# Walking a nanobody across an immunity protein

The target is immunity protein 53 of a polymorphic toxin system from Actinoplanes xinjiangensis.

Target sequence: MRYLIFFETPDGGWRVPRQTLMTRLSTDWPGATLVPAAEMGVTRQRDVGWTYAEDGADIEGWSATDGSGISLEGDDDLTARFAAWYRSLVPDGITVRFSDEMYSFDVEVPAGASPGEVAELLRTS

Starting nanobody, numbered sequentially rather than by an antibody scheme: QVQLVESGGSLVQPGGSLRLSCAASGRTLSRYVFGWFRQAPGKEREFVAAIFWPLADTNYADSAKGRFTLSRDNTKNTVYLQMNSLKPDDTAVYYCAAGTPGSNPMDPEKAQYWGQGTQVTVSS

Modelled complex:
Amino acid sequence: MRYLIFFETPDGGWRVPRQTLMTRLSTDWPGATLVPAAEMGVTRQRDVGWTYAEDGADIEGWSATDGSGISLEGDDDLTARFAAWYRSLVPDGITVRFSDEMYSFDVEVPAGASPGEVAELLRTS
Amino acid sequence: QVQLVESGGSLVQPGGSLRLSCAASGRTLSRYVFGWFRQAPGKEREFVAAIFWPLADTNYADSAKGRFTLSRDNTKNTVYLQMNSLKPDDTAVYYCAAGTPGSNPMDPEKAQYWGQGTQVTVSS
């Protein structure tokens, strides 16, 4: 199942800066591996791609070129942890959505939400 | 209250190109997923391509892959379908569709909003 973590950009197109995302991936997720652009597909809609594995679970992520959010596919607990992490990179005043690609699951991620709180949203929604 | 207006359909020769536009009015598209569908005479409406507006991620039907490209313009609330290497089998009325979270624009029965359509004819 692919999940989307995204925010509605207000005026001026604020985004998580590309360099911030890359630095925080390496710092907060030791062992995360960047995916070469040629392996992410043929479209220009995907900017930064990564994989991460931990204790037999894995996840793949990528960021949108226009900065509107990230996509995650893999283990559900890793998904919740990455979603909470990404939320922490976005200013508190910006609403962050967490949905599946079929939009059958669609919730807000509160500012300051812990990985456990996001995992609970995923389980109960 | 969303209205979708397609434009850009015309007559072209096989191997030619067209760009279709779908402009939304009444609301921003920040929470919508767009889809393009087409219907040839005597056939059911079929999926062509979809764009997930939040991330601009795209999906294509097998018949469209490699020839058609979706894109979006956030400032104009518009989605574009670039169609290259057109074939007579691409002749159809092309419809833009949109849905909110909880709908699946790749399924025509789940789309919430539809345009009126624009005719594409590929013929010598």
């Amino acid at each position: 199942m692919r999940y989307l973590i995204f925010f509605e950009t207000p005026d001026g197109g604020w985004r998580v800066p590309r360099q911030t995302l890359m630095t925080r991936l390496s710092t907060d997720w030791p062992g995360a591996t960047l995916v070469p652009a040629a392996e992410m597909g043929v479209t220009r809609q995907r900017d930064v791609g990564w994989t991460y594995a931990e204790d037999g679970a894995d996840i793949e992520g990528w960021s949108a070129t226009d900065g509107s959010g990230i996509s995650l596919e893999g283990d559900d607990d890793l998904t919740a942890r990455f979603a909470a992490w990404y939320r922490s990179l976005v200013p508190d005043g910006i609403t962050v959505r967490f949905s599946d690609e079929m939009y059958s699951f669609d919730v807000e991620v509160p500012a300051g939400a812990s990985p456990g709180e996001v995992a609970e949203l995923l389980r109960t929604s | 209250q969303v209205q979708l207006v397609e434009s850009g359909g015309s007559l072209v020769q096989p191997g030619g190109s067209l760009r279709l536009s779908c402009a939304a009015s009444g609301r921003t598209l920040s929470r919508y997923v767009f889809g393009w569908f087409r219907q040839a005479p005597g056939k059911e409406r079929e999926f062509v391509a979809a764009i997930f507006w939040p991330l601009a991620d795209t999906n294509y039907a097998d018949s469209a892959k490699g020839r058609f490209t979706l894109s979006r313009d956030n400032t104009k609330n518009t989605v574009y379908l670039q169609m290259n290497s057109l074939k007579p089998d691409d002749t159809a009325v092309y419809y833009c569709a949109a849905g909110t979270p909880g709908s699946n624009p790749m399924d025509p029965e789940k789309a919430q909003y539809w345009g009126q359509g624009t005719q594409v004819t590929v013929s010598s």

All structures and binding effects described here are computed predictions, not measurements.

## Binder loops CDR2 and CDR3

Trial 1 makes the substitution L55R in the binder's CDR2 loop and is predicted to destabilize the complex. It trades a hydrophobic side chain for a charged one, but neither design can be placed reliably on the target, so contacts cannot explain the result. The starting design remains the incumbent, the best design so far.

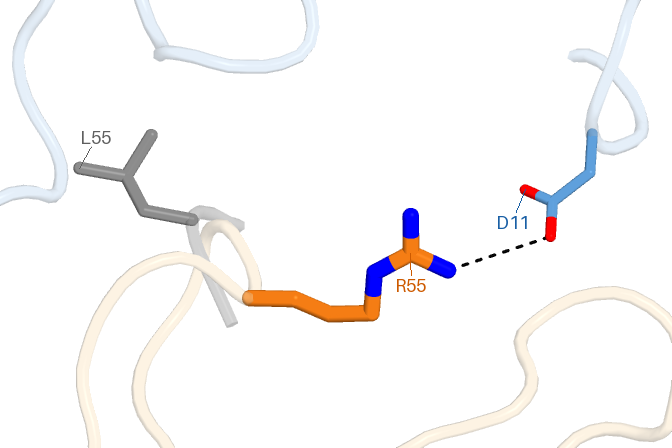
L55R near target D11, with the old binder laid onto the new pose; in close-ups the old side chain is gray, the new one orange and target residues blue. Throughout, dashed lines are the polar contacts of just the one model drawn; the description keeps to bonds found in a majority of the models.

Trial 2, D57V/P101V, is predicted to stabilize the complex greatly and becomes the incumbent. The binder now adopts a well-defined pose, with its V57 in CDR2 against target W62 and its V101 in CDR3 against target Y103 and D106. Valine offers compact hydrophobic surface to aromatic rings, and removing proline frees the loop backbone. Because the substitutions arrive together, neither can take the credit alone.

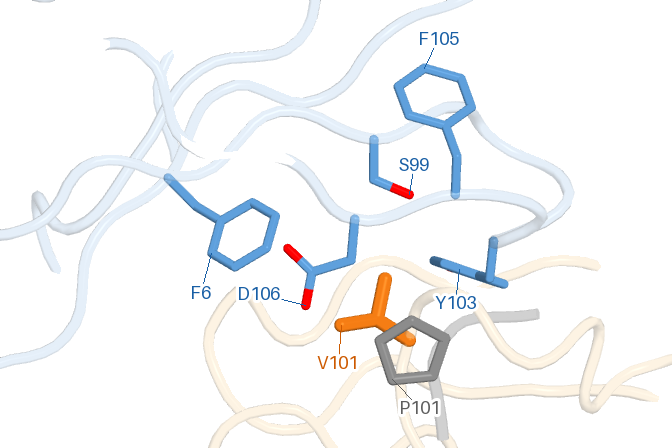
P101V with target F6, S99, Y103, F105 and D106.

## Around target Y103 and F6

Trial 3 tries V101I, which is predicted to destabilize the complex. Isoleucine keeps valine's contacts with target Y103 and D106 and also reaches F6 and S99. Elsewhere, however, binder R31 loses its salt bridge to target E8, and binder L55 and A56 part from target G69 and Q45, respectively. One extra methylene may be enough to nudge the other loops out of place.

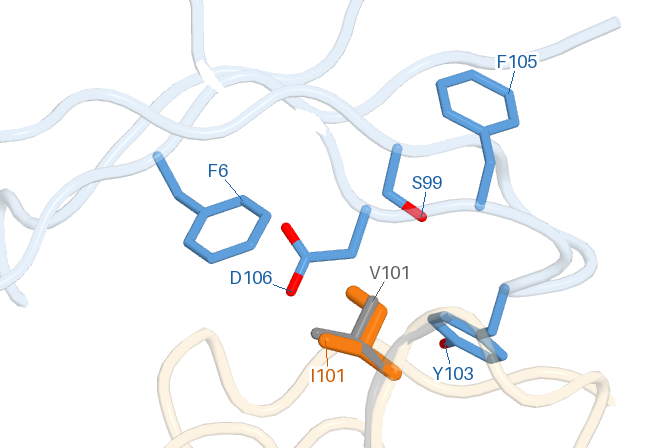
V101I among target F6, S99, Y103, F105 and D106.

In trial 4, V101M/S103I is predicted to destabilize the complex severely. Methionine adds target F6 to valine's partners, and binder I103 keeps serine's backbone hydrogen bond with target Y103. Although binder P54 also gains contact with target F6, binder N59 and N104 lose their hydrogen bonds to target Y103, and the binder's R31 salt bridge breaks again. The extra CDR3 bulk seems to buy packing at the expense of polar contacts.

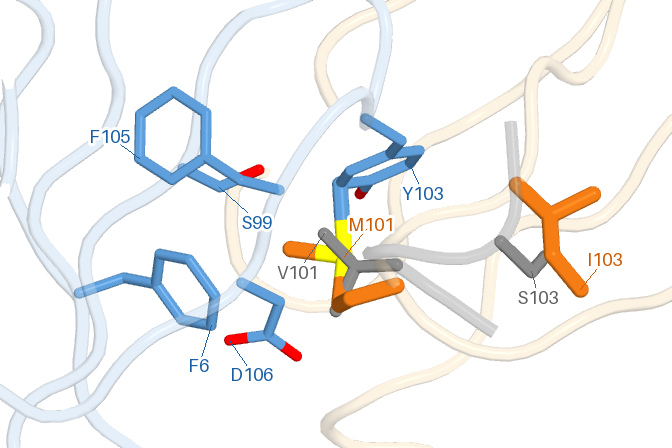
V101M/S103I with target F6, S99, Y103, F105 and D106.

Trial 5 brings A56G/P105L, a pair predicted to destabilize the complex strongly. Binder A56 rests against target Q45, whereas glycine hydrogen-bonds to it through the backbone. In CDR3, P105 lies against target Y103, whereas leucine finds no lasting partner. The pose shifts, and despite some new contacts, binder R31 leaves target E8 and binder P54 loses its backbone bond to target S68. Losing proline's rigid ring could be responsible, as could glycine's flexibility.

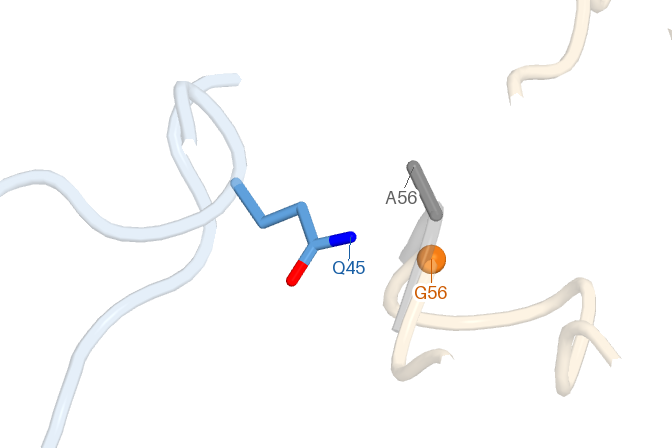
A56G beside target Q45.

Trial 6 tests S103L alone, and it is predicted to destabilize the complex markedly. The backbone hydrogen bond to target Y103 survives, and binder V57 gains one to the same residue. Yet V57 leaves target W62, binder N59 loses its bond to target Y103, and binder N104 separates from target S104. Together with trial 4, this suggests that a bulky hydrophobic side chain at binder position 103 disturbs the surrounding fit.

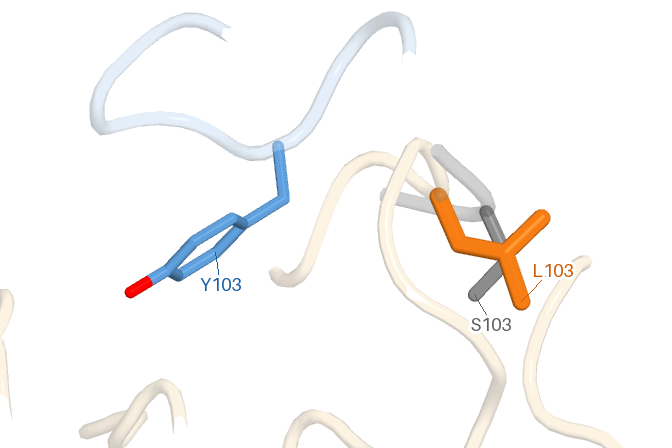
Binder S103L beside target Y103.

With L55N, trial 7 is predicted to destabilize the complex sharply. In the incumbent, binder L55 nestles among target F6, A64, S68 and G69; with asparagine, the binder has no dependable placement. An aromatic ring beside several small residues plausibly makes a shallow seat for leucine. An amide of similar size would have to shed water there, probably with little in return.

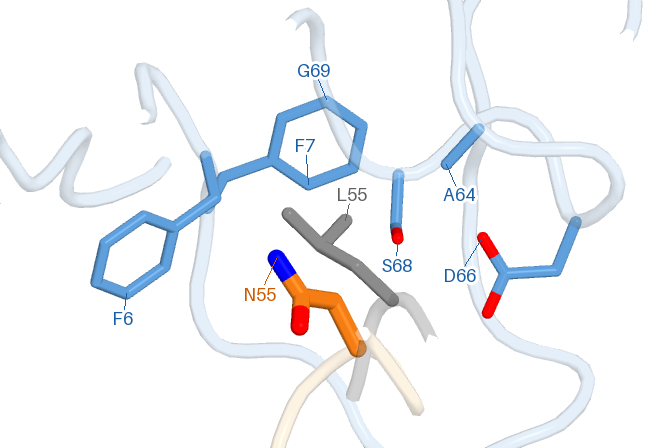
L55N with target F6, F7, A64, D66, S68 and G69.

Trial 8 introduces V101Y and is predicted to destabilize the complex greatly. Tyrosine touches target Y103 and D106 as valine does, and binder P54 picks up target F6. But binder N59 and S103 lose their hydrogen bonds to target Y103, and binder L55 slips off target A64. The isoleucine, methionine and tyrosine results all fit a site with little room beyond valine, though methionine is not tested alone.

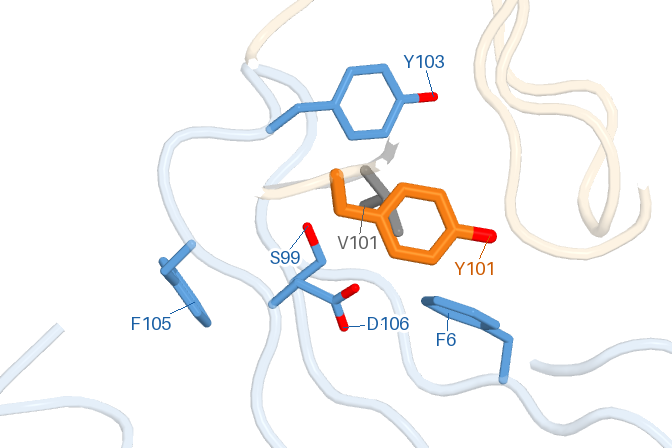
V101Y among target F6, S99, Y103, F105 and D106.

## Target R2 and the loop from E101 to S104

Trial 9, V57D/N104R, is predicted to stabilize the complex, and both substitutions are carried forward. Where binder V57 leaned on target W62, the restored aspartate forms a salt bridge with target R2, touches L4 and hydrogen-bonds to Y103. The backbone of binder T58 also bonds to target R2. Binder R104 keeps asparagine's backbone bond to target Y103 and its contact with target S104, while binder S103 loses its own backbone bond.

The new polar network points to aspartate as the likelier contributor, but no trial separates the pair. The reversal does show that V57 is dispensable for a defined pose, at least with R104 present.

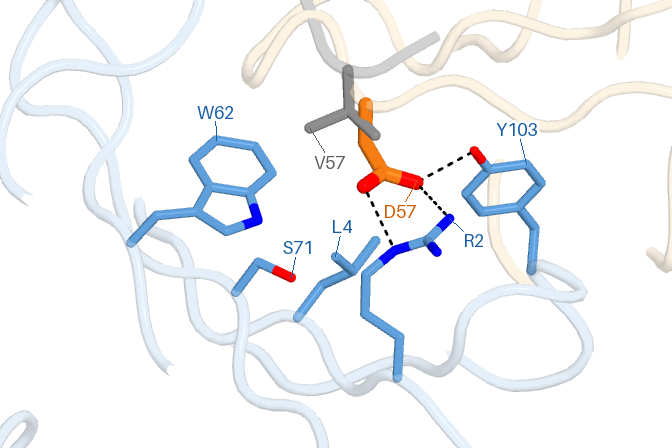
V57D with target R2, L4, W62, S71 and Y103.

Trial 10 places G102R in CDR3 of this new incumbent and is predicted to destabilize the complex severely. Binder G102 hydrogen-bonds, backbone to backbone, with target Y103, whereas the arginine variant yields no trustworthy pose. So close an approach may depend on glycine's lack of a side chain, or on backbone angles that other residues adopt poorly.

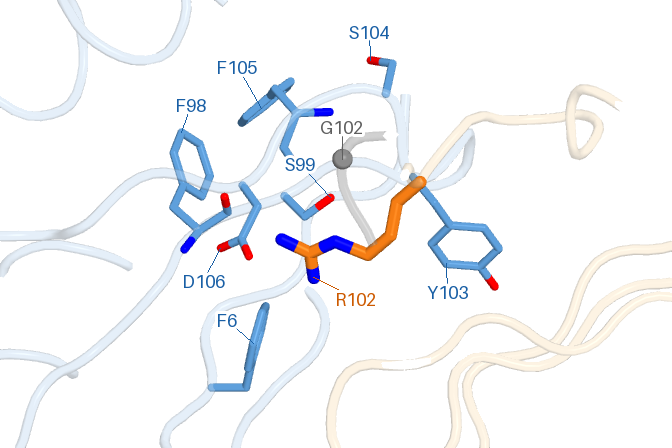
G102R, with the variant laid onto the earlier design's pose, near target residues including F6, S99, Y103 and D106.

In trial 11, A56V/G102N is predicted to destabilize the complex strongly. Valine preserves alanine's contact with target Q45. Asparagine gives up glycine's bond to target Y103 and bonds instead to the backbone of target E101, which binder N59 no longer engages. The two asparagines may compete for that stretch of backbone. This fits a need for glycine at binder position 102, although A56V could share the blame.

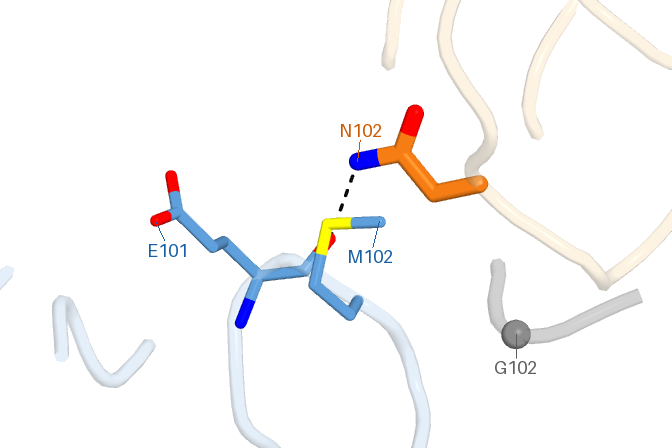
G102N near target E101 and M102, with the old binder laid onto the new pose.

## CDR2 along the target's strands and nearby loops

Trial 12 makes the single substitution P54L, which is predicted to stabilize the complex and joins the incumbent. Proline offers a backbone hydrogen bond to target S68; leucine instead lays its side chain against target F6, E8 and S68. Binder S30 stops packing against target E8. Leucine probably extends the hydrophobic cover that binder L55 gives target F6, and that appears to outweigh the lost contacts.

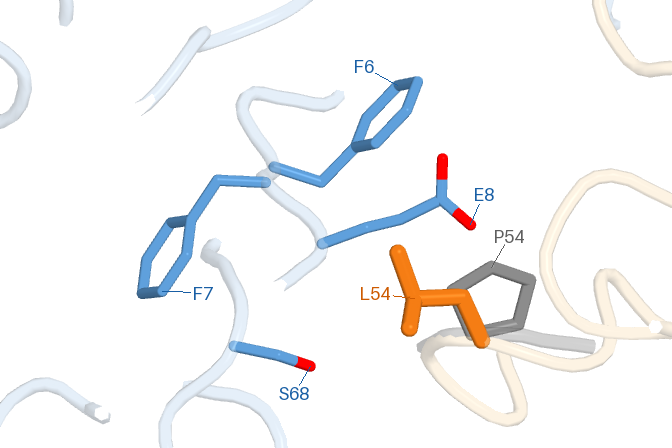
P54L with target F6, F7, E8 and S68.

Next door, L55F in trial 13 is predicted to destabilize the complex markedly. Phenylalanine keeps leucine's contacts with target L4, F6, A64 and G69, drops S68 and reaches W62 and I70. Meanwhile, binder V101 loses the contact it has with target F6 in the incumbent. The rigid ring may be too large to fit without displacing CDR3. Since arginine and asparagine also fare worse, the site seems to select leucine's shape as well as its hydrophobicity.

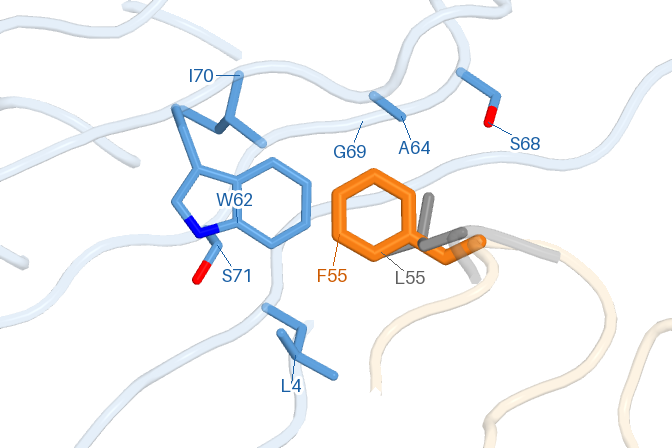
L55F among target L4, W62, A64, S68, G69, I70 and S71.

Trial 14, A56S, is predicted to leave the stability of the complex essentially unchanged, so the incumbent keeps alanine. Both side chains sit against target Q45, and the hydroxyl brings no new contact. This tolerance hints that the partner substitutions matter more in trials 5 and 11, but serine cannot speak for glycine or valine.

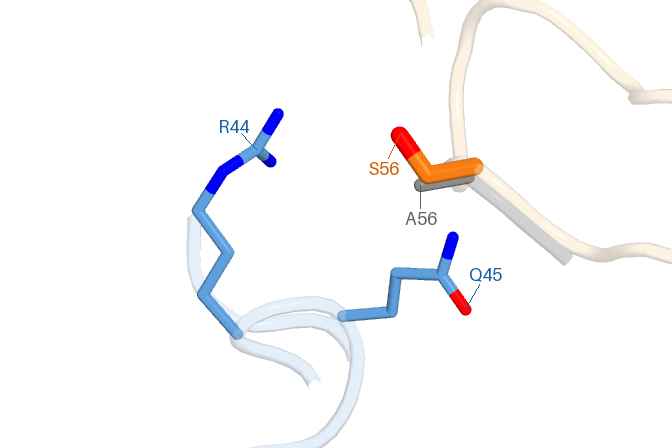
A56S beside target R44 and Q45.

## Polar contacts at target E101 and E8

Trial 15 introduces N59D in CDR2 and is predicted to destabilize the complex greatly. Binder N59 hydrogen-bonds to the backbone of target E101, while aspartate holds no consistent contact. The binder shifts: its L55 gains target W62, I70 and S71, but its S30 and R31 lose their links to target E8. The two side chains are nearly identical in shape, so the likely cause is the missing amide donor, or a negative charge brought near a glutamate.

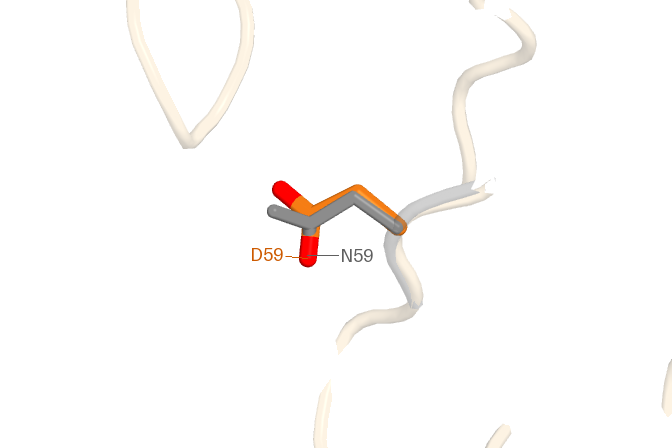
N59D, with the old binder laid onto the new pose and no target residue close enough to draw.

Trial 16 alters CDR1 with S30P/V33G and is predicted to destabilize the complex sharply. In the incumbent, binder S30 hydrogen-bonds to target E8 and binder V33 touches target Y103; the variant's position on the target is uncertain. Proline removes the hydroxyl and glycine removes the hydrophobic side chain, and either could also reshape the loop.

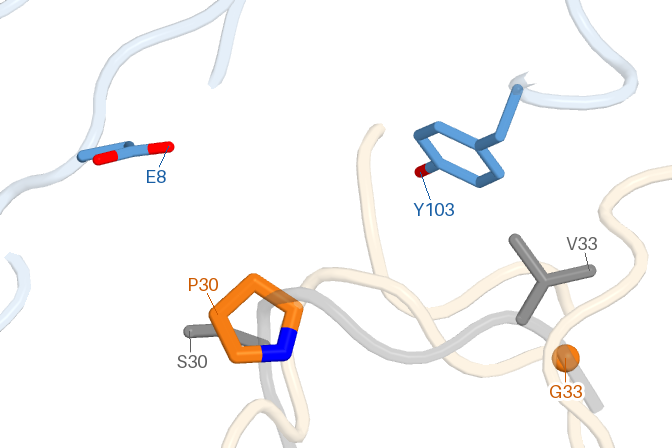
S30P/V33G with target E8 and Y103.

## The whole interface

The best design overall is the incumbent from trial 12. It differs from the start by P54L/P101V/N104R, position 57 having returned to aspartate. Its interface is modelled with confidence, and its complex is predicted to be far more stable than the starting one.

Final sequence: QVQLVESGGSLVQPGGSLRLSCAASGRTLSRYVFGWFRQAPGKEREFVAAIFWLLADTNYADSAKGRFTLSRDNTKNTVYLQMNSLKPDDTAVYYCAAGTVGSRPMDPEKAQYWGQGTQVTVSS

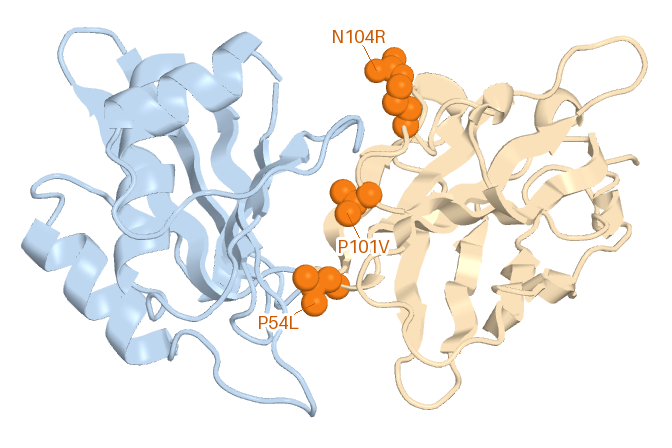
The whole final complex, with the target pale blue, the binder pale orange and the side chains that differ from the start as orange spheres.

The predictions favor a binder that covers target F6 and Y103 with closely fitted hydrophobic side chains. Leucines suit binder positions 54 and 55, over target F6, and valine suits position 101, which touches both rings, as does binder F52. Binder V33, P105 and M106 also surround target Y103, although none of these, nor F52, is tested individually. In CDR3, glycine is favored at 102 for its close backbone approach, and serine at 103. Alanine and serine serve about equally at binder position 56.

Around this core, the predictions favor matched polar partners: binder D57 for target R2 (introduced together with R104), a neutral amide at binder 59 for the backbone of target E101, and binder S30 and R31 for target E8. R31 also pairs with target D106, though it lies near the like charge of target R97.

They disfavor side chains larger than valine at binder position 101, replacement of G102, hydrophobic bulk at 103, polar or aromatic residues at 55, and negative charge at 59. Added packing appears to help only when the other loops can largely keep their hold on the target.